# Nanobody mutations against a Burkholderiales MerR family transcriptional regulator

Target sequence: MRIGELARRTGVSERMLRYYENEGLLNPRRTDSGYREYGSDEVDAAQRIRTLSAAGLKISSIRLLLPCVLGEKPVFHPCVEARALLRGEVEKLDVRLRELSETREVVARLLNAVDTNETLAL

Starting nanobody, numbered sequentially along the chain: QVQLVETGGGLVQAGGSLRLSCATSGFNFAANFMGWYRQAPGKERELVASITTKSYAGYADSVKGRFTISRDNAKNTISLEMNSLKPDDTAVYYCNIIPYYGRRIDNWGQGTQVTVSS

Here is the predicted structure of the unmutated complex.
């Protein structure tokens, strides 16, 4: 597929896909004629990069993760750093989830108070 | 145009040492895990050592304890220090990135021949 179709399938803009290529996170395949060709591997890579970026990871952290997350079969490169990074990000997300849940509870109690006050004003 | 130039190969006796070097250009070296591969006659190319962007290294069991991979991001080079060489280490040695789905190896250098005599 061309870059426009890759963008549509992944929800990543063409500008961002070119940025990922320039940063060395992915590269297009070449046909025998030398044309760029994108496939399912590029869809998977772009979607994973988007998800990790949305979680707040910097490109430098994403570079460390991709060979461990998208790598084939047994790897000799150590994934200890990638595991530690991902564990740390899960912990950060857990904190944010708790904070968001607490905020939701406050808003829900305020809604109930408004509903109670409206009823009492009857 | 990705370029990979392997040097430092040669003929050595068993138990000897060699230091391979790889000069790279045409891609973002610092952004990639790098590796040393080898291909013996009649065999498929195999990864023997890898190094992360933070210089953490991994090795195939057949070379662990004898080979040391290192990288210099300022010079865009990787090296392989090979000690206690065995006849089974005889191969053409190549450097490249560690590929993953969406990031393929573009091309290979000519490699450097390592020949270990008994």
């Amino acid at each position: 597929m061309r870059i426009g179709e890759l963008a549509r399938r992944t929800g990543v803009s063409e500008r961002m896909l070119r940025y990922y290529e320039n940063e060395g996170l992915l590269n297009p395949r070449r046909t025998d004629s030398g044309y760029r060709e994108y496939g399912s591997d590029e869809v998977d890579a772009a979607q994973r990069i988007r998800t990790l970026s949305a979680a707040g990871l910097k490109i430098s952290s994403i570079r460390l993760l991709l060979p461990c997350v998208l790598g084939e079969k047994p790897v000799f490169h150590p994934c200890v750093e990638a595991r530690a990074l991902l564990r740390g990000e899960v912990e950060k997300l857990d904190v944010r989830l708790r904070e968001l849940s607490e905020t939701r509870e406050v808003v829900a109690r305020l809604l109930n108070a408004v509903d109670t006050n409206e009823t009492l004003a009857l | 145009q990705v370029q990979l130039v392997e040097t430092g190969g040669g003929l050595v006796q068993a138990g000897g040492s060699l230091r391979l070097s790889c000069a790279t250009s045409g891609f973002n070296f610092a952004a990639n895990f790098m590796g040393w591969y080898r291909q013996a006659p009649g065999k498929e190319r195999e990864l023997v050592a890898s190094i992360t962007t933070k210089s953490y290294a991994g090795y195939a069991d057949s070379v662990k304890g004898r080979f040391t991979i290192s990288r210099d991001n300022a010079k865009n080079t990787i090296s392989l220090e090979m000690n206690s060489l065995k006849p089974d280490d005889t191969a053409v040695y190549y450097c490249n990135i560690i590929p993953y789905y969406g990031r393929r190896i573009d091309n290979w250098g000519q490699g450097t021949q390592v020949t270990v005599s008994s």

All structures and outcomes here are model predictions, not experimental measurements.

## Round 1: F33L/A57F

Per the model, binding after F33L/A57F moved downward relative to the starting design, which remained the parent. In CDR1, F33 lay against target L64, P67 and H77. Leucine reached the same residues but may have filled the space less well. In CDR2, the bulkier F57 only grazed target H77 and P78.

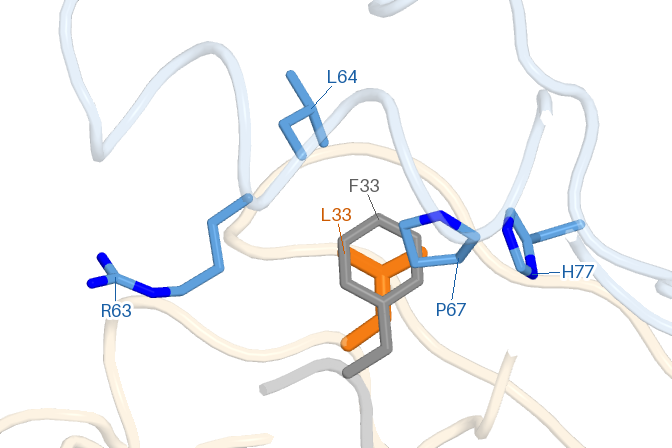
F33L beside target R63, L64, P67 and H77, with the old side chain gray, the new one orange and target residues blue. These views use one predicted model apiece and draw its polar contacts as dashes; the text counts only contacts that most of the models share.

## Round 2: S50G/R104N

S50G/R104N in the binder greatly weakened predicted binding, leaving no reliable placement on the target. In CDR2, S50 had hydrogen-bonded to the target H77 backbone, while R104 in CDR3 had formed salt bridges with target D41 and E42. Removing the hydroxyl and the charge may have loosened both loops.

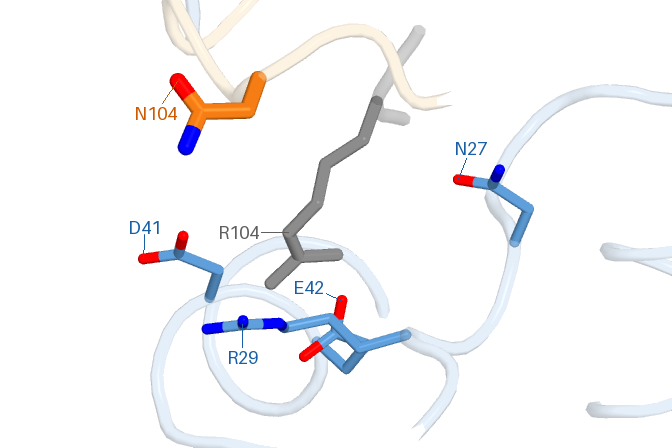
R104N laid onto the parent's pose, near target N27, R29, D41 and E42.

## Round 3: F33D/G58N

Introduced into the parent, F33D/G58N produced a large loss in predicted binding, and the binder's position became uncertain. Aspartate replaced the ring beside target L64 and P67, where burying a charge would probably be costly. G58 in CDR2 had only skimmed target F76 and P78.

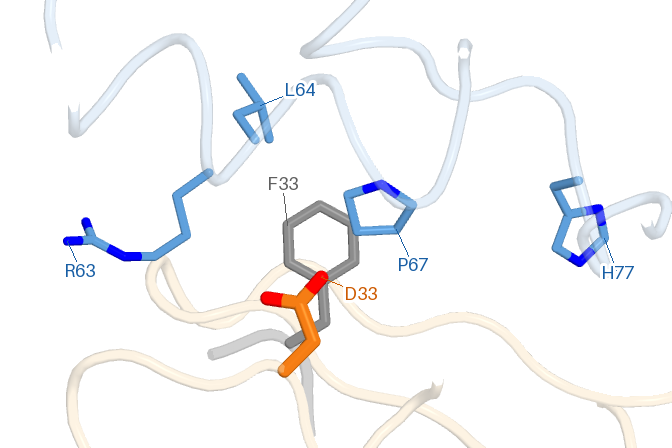
F33D with target R63, L64, P67 and H77.

## Round 4: A31N/F33P/K54L/Y56K

What A31N/F33P/K54L/Y56K did to predicted binding was weaken it. N31 kept alanine's contact with target R63, but P33 merely brushed P67, giving up most of phenylalanine's reach. In CDR2, L54 met target L64 instead of E81, and K56 kept E81 but lost P78. Binder S50 also lost its hydrogen bond. The missing ring at 33 was a plausible cause.

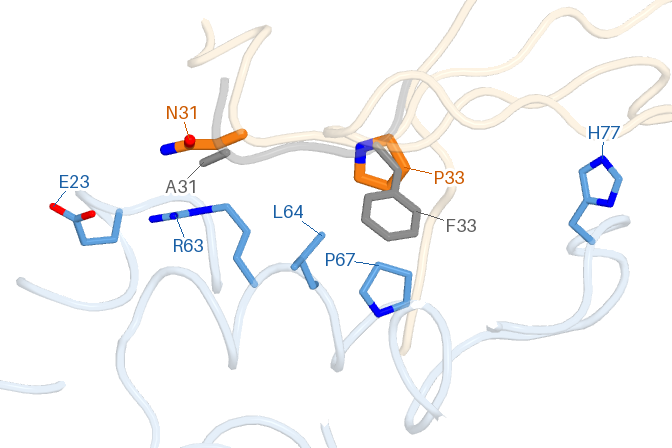
F33P and A31N among target E23, R63, L64, P67 and H77.

## Round 5: T53S/Y56A/G58R/Y101F

With T53S/Y56A/G58R/Y101F, the complex was predicted to be less stable, and no dependable arrangement emerged. T53 and G58 had been marginal contacts, whereas alanine removed the Y56 ring from target P78 and E81. In CDR3, Y101 had rested against target D41, L70 and E72, and phenylalanine lacked its hydroxyl. The effects could not be separated.

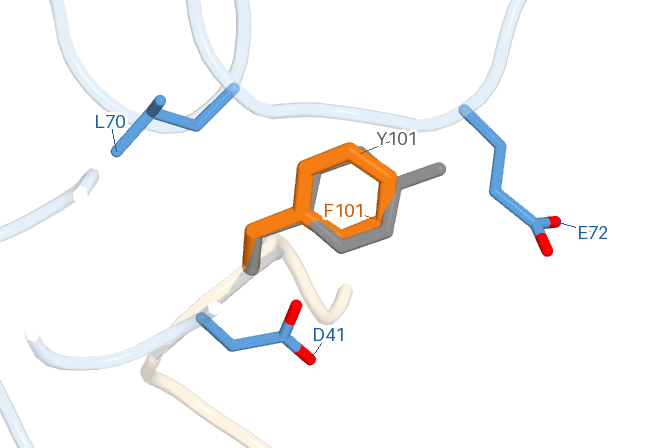
Y101F near target D41, L70 and E72.

## Round 6: Y100R/D106T

What Y100R/D106T produced was weaker predicted binding, in a different pose. Y100 had nestled against target L66, P67 and L70 and hydrogen-bonded to the L25 backbone, while D106 had bonded to target N27. Neither new CDR3 residue held a consistent contact. Arginine was probably a poor match for tyrosine's nonpolar surroundings.

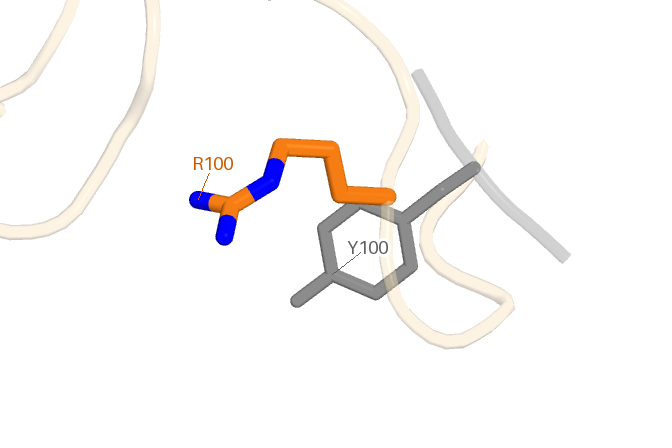
Y100R with the old binder laid onto the new pose, and no target residue close enough to draw.

## Round 7: A31V/Y101G

Computed binding fell steeply after A31V/Y101G, and the model could not settle on a complex. Valine added a branched side chain beside target R63. Glycine removed the side chain that had met target D41, L70 and E72, and its flexibility may have undermined the backbone hydrogen bond to L70.

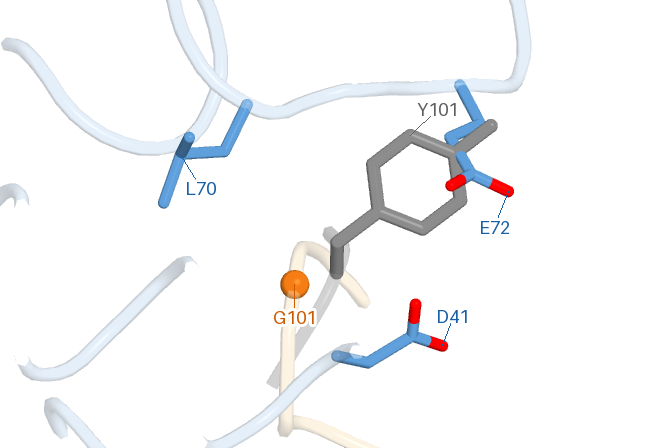
Y101G beside target D41, L70 and E72.

## Round 8: F33Y/Y56L/G58L/R103L

F33Y/Y56L/G58L/R103L sharply weakened predicted binding, with no trustworthy pose to inspect. In CDR3, R103 had lain along target L26 and N27 and hydrogen-bonded to the G24 backbone, which a leucine side chain cannot do. Added bulk at binder positions 33 and 58, or loss of the Y56 ring, could also have contributed.

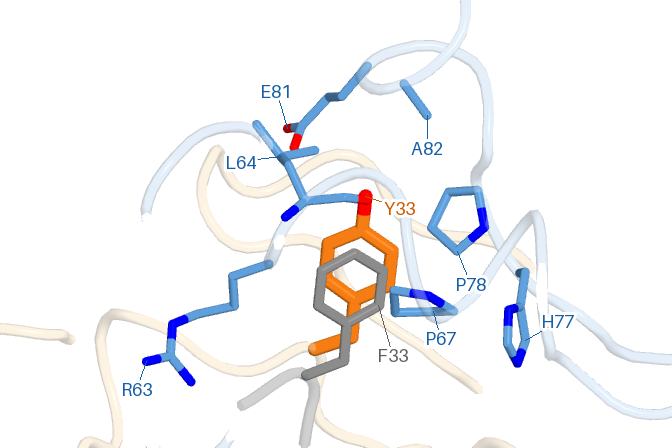
F33Y with nearby target residues including L64, P67, H77 and P78.

## Round 9: A31N/Y101Q

Introduced into the parent, A31N/Y101Q produced a gain in predicted binding and became the new parent. N31 still met target R63. Q101 gave up tyrosine's contact with target E72, but kept D41 and L70, including the L70 backbone bond, and added hydrogen bonds to D41 and D44. An amide plausibly suited this acidic patch, although neither mutation was tested alone.

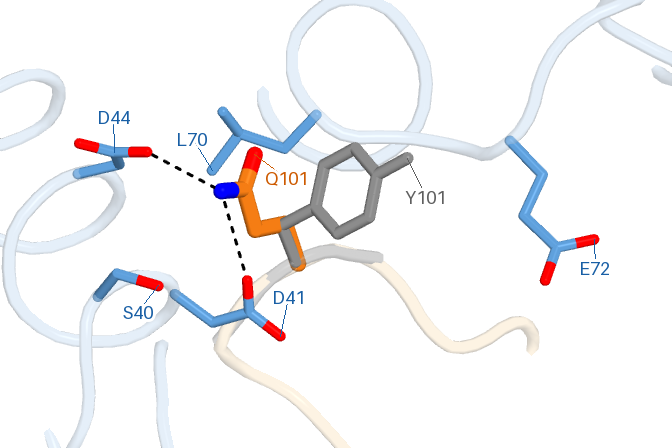
Y101Q among target S40, D41, D44, L70 and E72.

## Round 10: Y56K/Y59H

What Y56K/Y59H did to predicted binding was strengthen it, and both mutations were carried forward. K56 retained target P78 but lost E81 in this structure, while H59, like the tyrosine, only grazed target F76. Binder S50 gained a hydrogen bond to the target V75 backbone. Lysine may have suited the nearby acidic E81, but the contacts did not clearly explain the gain.

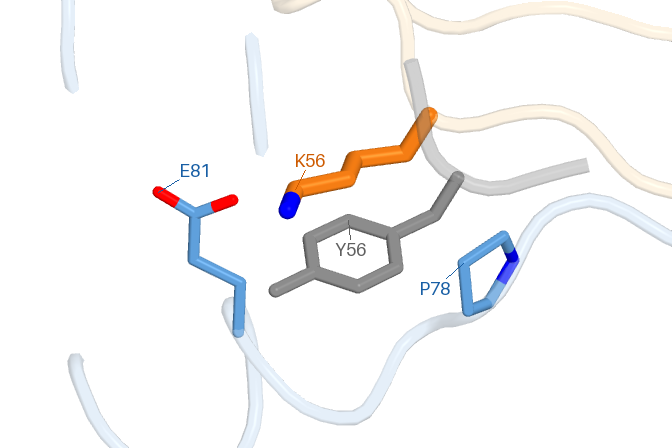
Y56K near target P78 and E81.

## Round 11: S50T/I98T

With S50T/I98T, the modelled complex was much less stable and its geometry unresolved. S50 had bonded to the backbone of target V75 and H77, and I98 in CDR3 had sat lightly against the same residues. Threonine's extra methyl may have crowded position 50, or its polarity may have been unwelcome at 98.

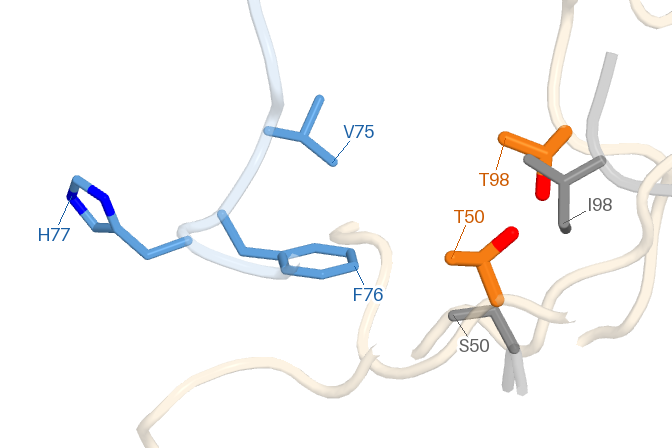
S50T and I98T beside target V75, F76 and H77.

## Round 12: N31D/T53W/Y100L/R104T

What N31D/T53W/Y100L/R104T produced was far weaker predicted binding, without a credible pose. In this parent, N31 hydrogen-bonded to the target E23 backbone, a role ill suited to aspartate. Tryptophan added bulk where T53 met target R63, leucine lacked the Y100 hydroxyl, and threonine could not replace the R104 salt bridge to target E42. Any of these could have mattered.

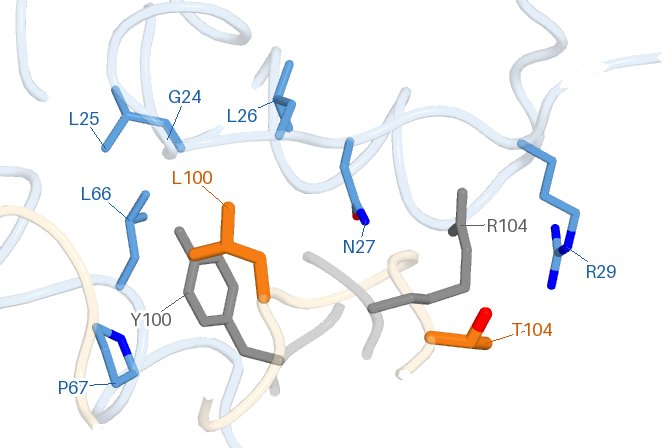
Y100L and R104T laid onto the parent's pose, near target L25, N27, R29, L66 and P67.

## Round 13: F33G/Y100L

Per the model, binding after F33G/Y100L dropped far below the parent's, and the nanobody could not be placed with confidence. The two rings had flanked target P67, with F33 also covering L64 and H77, and Y100 covering L66 and L70. Removing both probably stripped away much of the nonpolar interface.

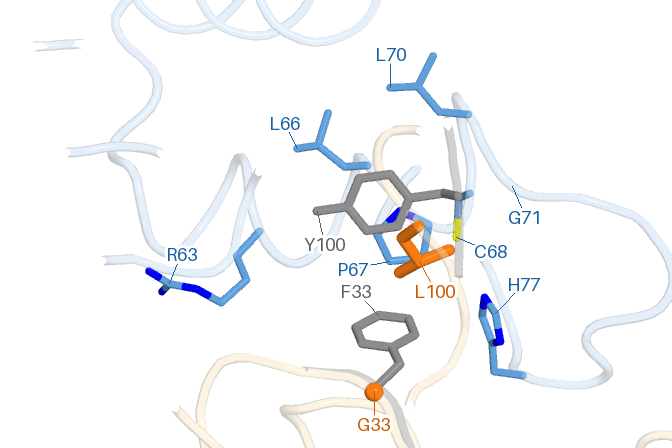
Y100L and F33G laid onto the parent's pose, around target L66, P67, L70 and H77.

## Round 14: K54L/G58T/R104H/D106E

K54L/G58T/R104H/D106E strengthened predicted binding, and this variant became the parent. L54 offered target L64 a nonpolar partner in place of lysine. T58 sat against target F76, H77 and P78, where glycine had made little contact. H104 traded the salt bridge to target E42 for hydrogen bonds to E42 and R29, possibly relieving repulsion between R104 and R29. E106 kept the bond to target N27, while binder S50 exchanged its V75 bond for contact with F76. The gain belonged to the set as a whole.

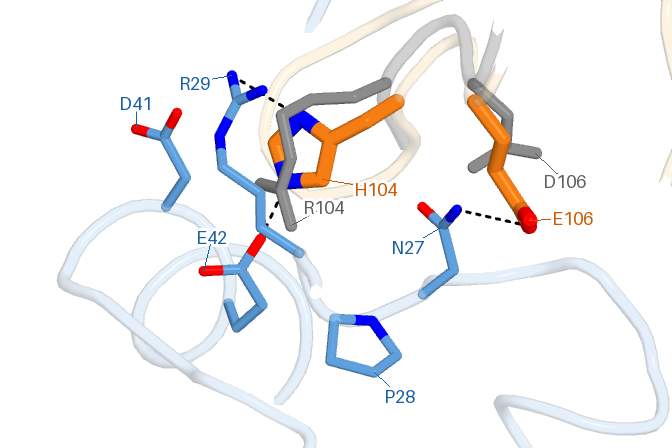
R104H and D106E with target N27, P28, R29, D41 and E42.

## Round 15: N31T/E106Q

Introduced into the parent, N31T/E106Q produced a large loss in predicted binding. T31 kept target R63 but lost the hydrogen bond to the E23 backbone. Q106 still bonded to target N27, yet binder R103 shifted and H104 lost its hold on N27. Both the amide at 31 and the charge at 106 may have helped seat the loops.

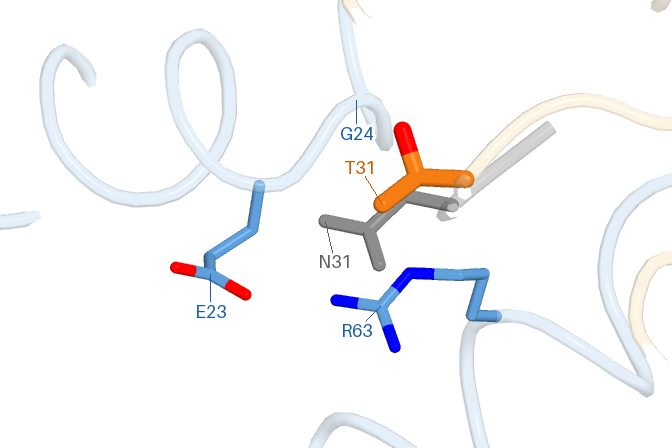
N31T near target E23, G24 and R63.

## Round 16: N31A/F33P

What N31A/F33P did to predicted binding was weaken it severely, leaving the pose in doubt. Alanine could not supply the side-chain bond to target E23, and proline could not be expected to span target L64, P67 and H77. CDR1 probably lost its polar and nonpolar footholds together.

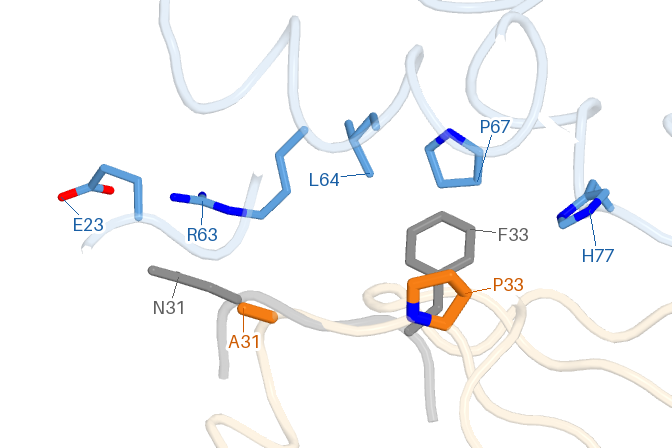
F33P and N31A with target E23, R63, L64, P67 and H77.

## Round 17: N31A/Q101Y

With N31A/Q101Y, the complex was predicted to be far less stable, and no convincing pose was found. This reversal of round 9 removed the amide bonded to target E23 and restored a bulky ring beside D41 and L70. It supported the pair's value without separating their contributions.

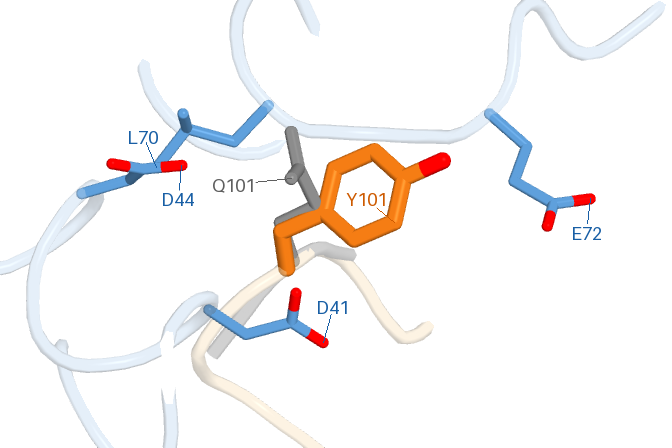
Q101Y near target D41, D44, L70 and E72.

## Round 18: F33Y/T58I

What F33Y/T58I produced was weaker predicted binding. Y33 gained a hydrogen bond to the target L64 backbone and kept L64 and P67, while I58 kept target F76 and P78. Both lost contact with target H77, which may have outweighed the new bond.

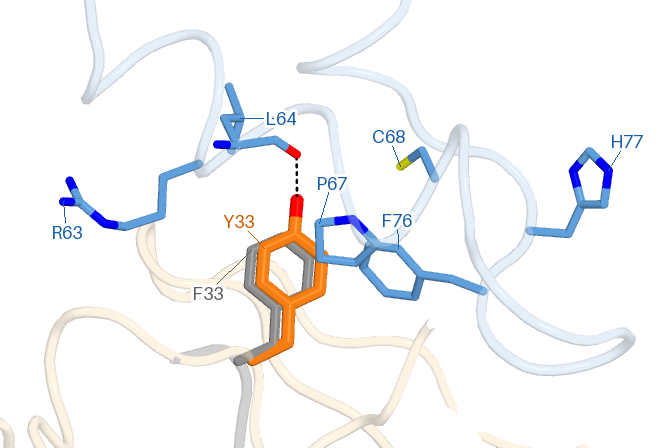
F33Y among target residues including L64, P67, F76 and H77.

## Round 19: N31I/E106R

Computed binding moved sharply downward after N31I/E106R. I31 met target R63 but could not bond to E23. R106 bonded to the target N27 backbone and lay against R29, bringing like charges together. Binder R103 lost target L26 and H104 lost some contact with N27, suggesting a disturbance like that in round 15.

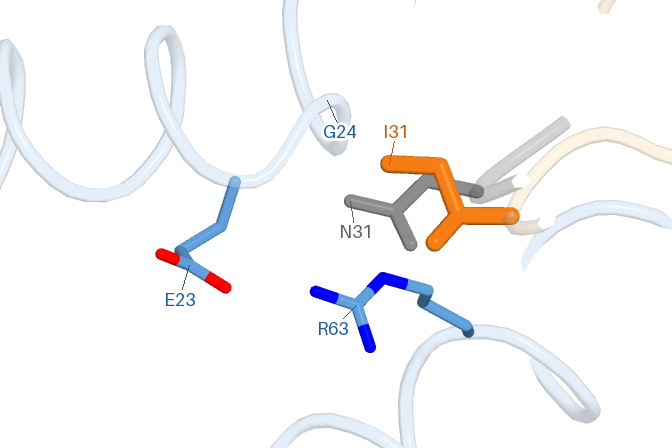
N31I beside target E23, G24 and R63.

## The resulting design and the target's preferences

The best design came from round 14 and carried A31N/K54L/Y56K/G58T/Y59H/Y101Q/R104H/D106E. It was predicted to bind far better than the start, with a confidently modelled interface.

Final sequence: QVQLVETGGGLVQAGGSLRLSCATSGFNFANNFMGWYRQAPGKERELVASITTLSKATHADSVKGRFTISRDNAKNTISLEMNSLKPDDTAVYYCNIIPYQGRHIENWGQGTQVTVSS

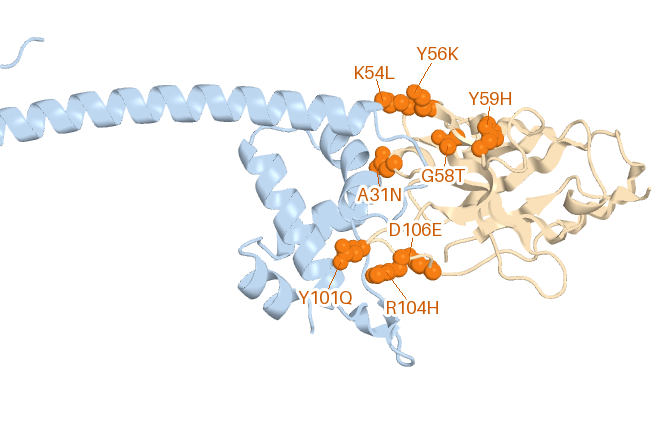
The final complex, with the target pale blue, the binder pale orange and side chains that differ from the start as orange spheres.

Because mutations always came in groups, preferences at single positions remained inferences. The predictions favored aromatic cover around target P67, with binder F33 reaching L64 and H77, and Y100 reaching L66 and L70 while bonding to the L25 backbone. Every variant that replaced either ring fared worse.

Around target F76, H77 and P78, they favored small side chains at binder S50 and T58, supported by framework L47 and A60 against F76. Nearby, nonpolar L54 met target L64, and K56 formed a salt bridge with E81 in the final model.

Elsewhere, the predictions favored hydrogen-bonding groups: an amide at binder 31 for the target E23 backbone, glutamine at 101 beside D41 and L70, and histidine at 104 for R29 and E42. Binder G102, R103, H104 and E106 together held the target's G24 to N27 loop. The changes to avoid, on this computed evidence, were losing the rings at 33 and 100, replacing S50 or N31, and removing the negative charge at 106.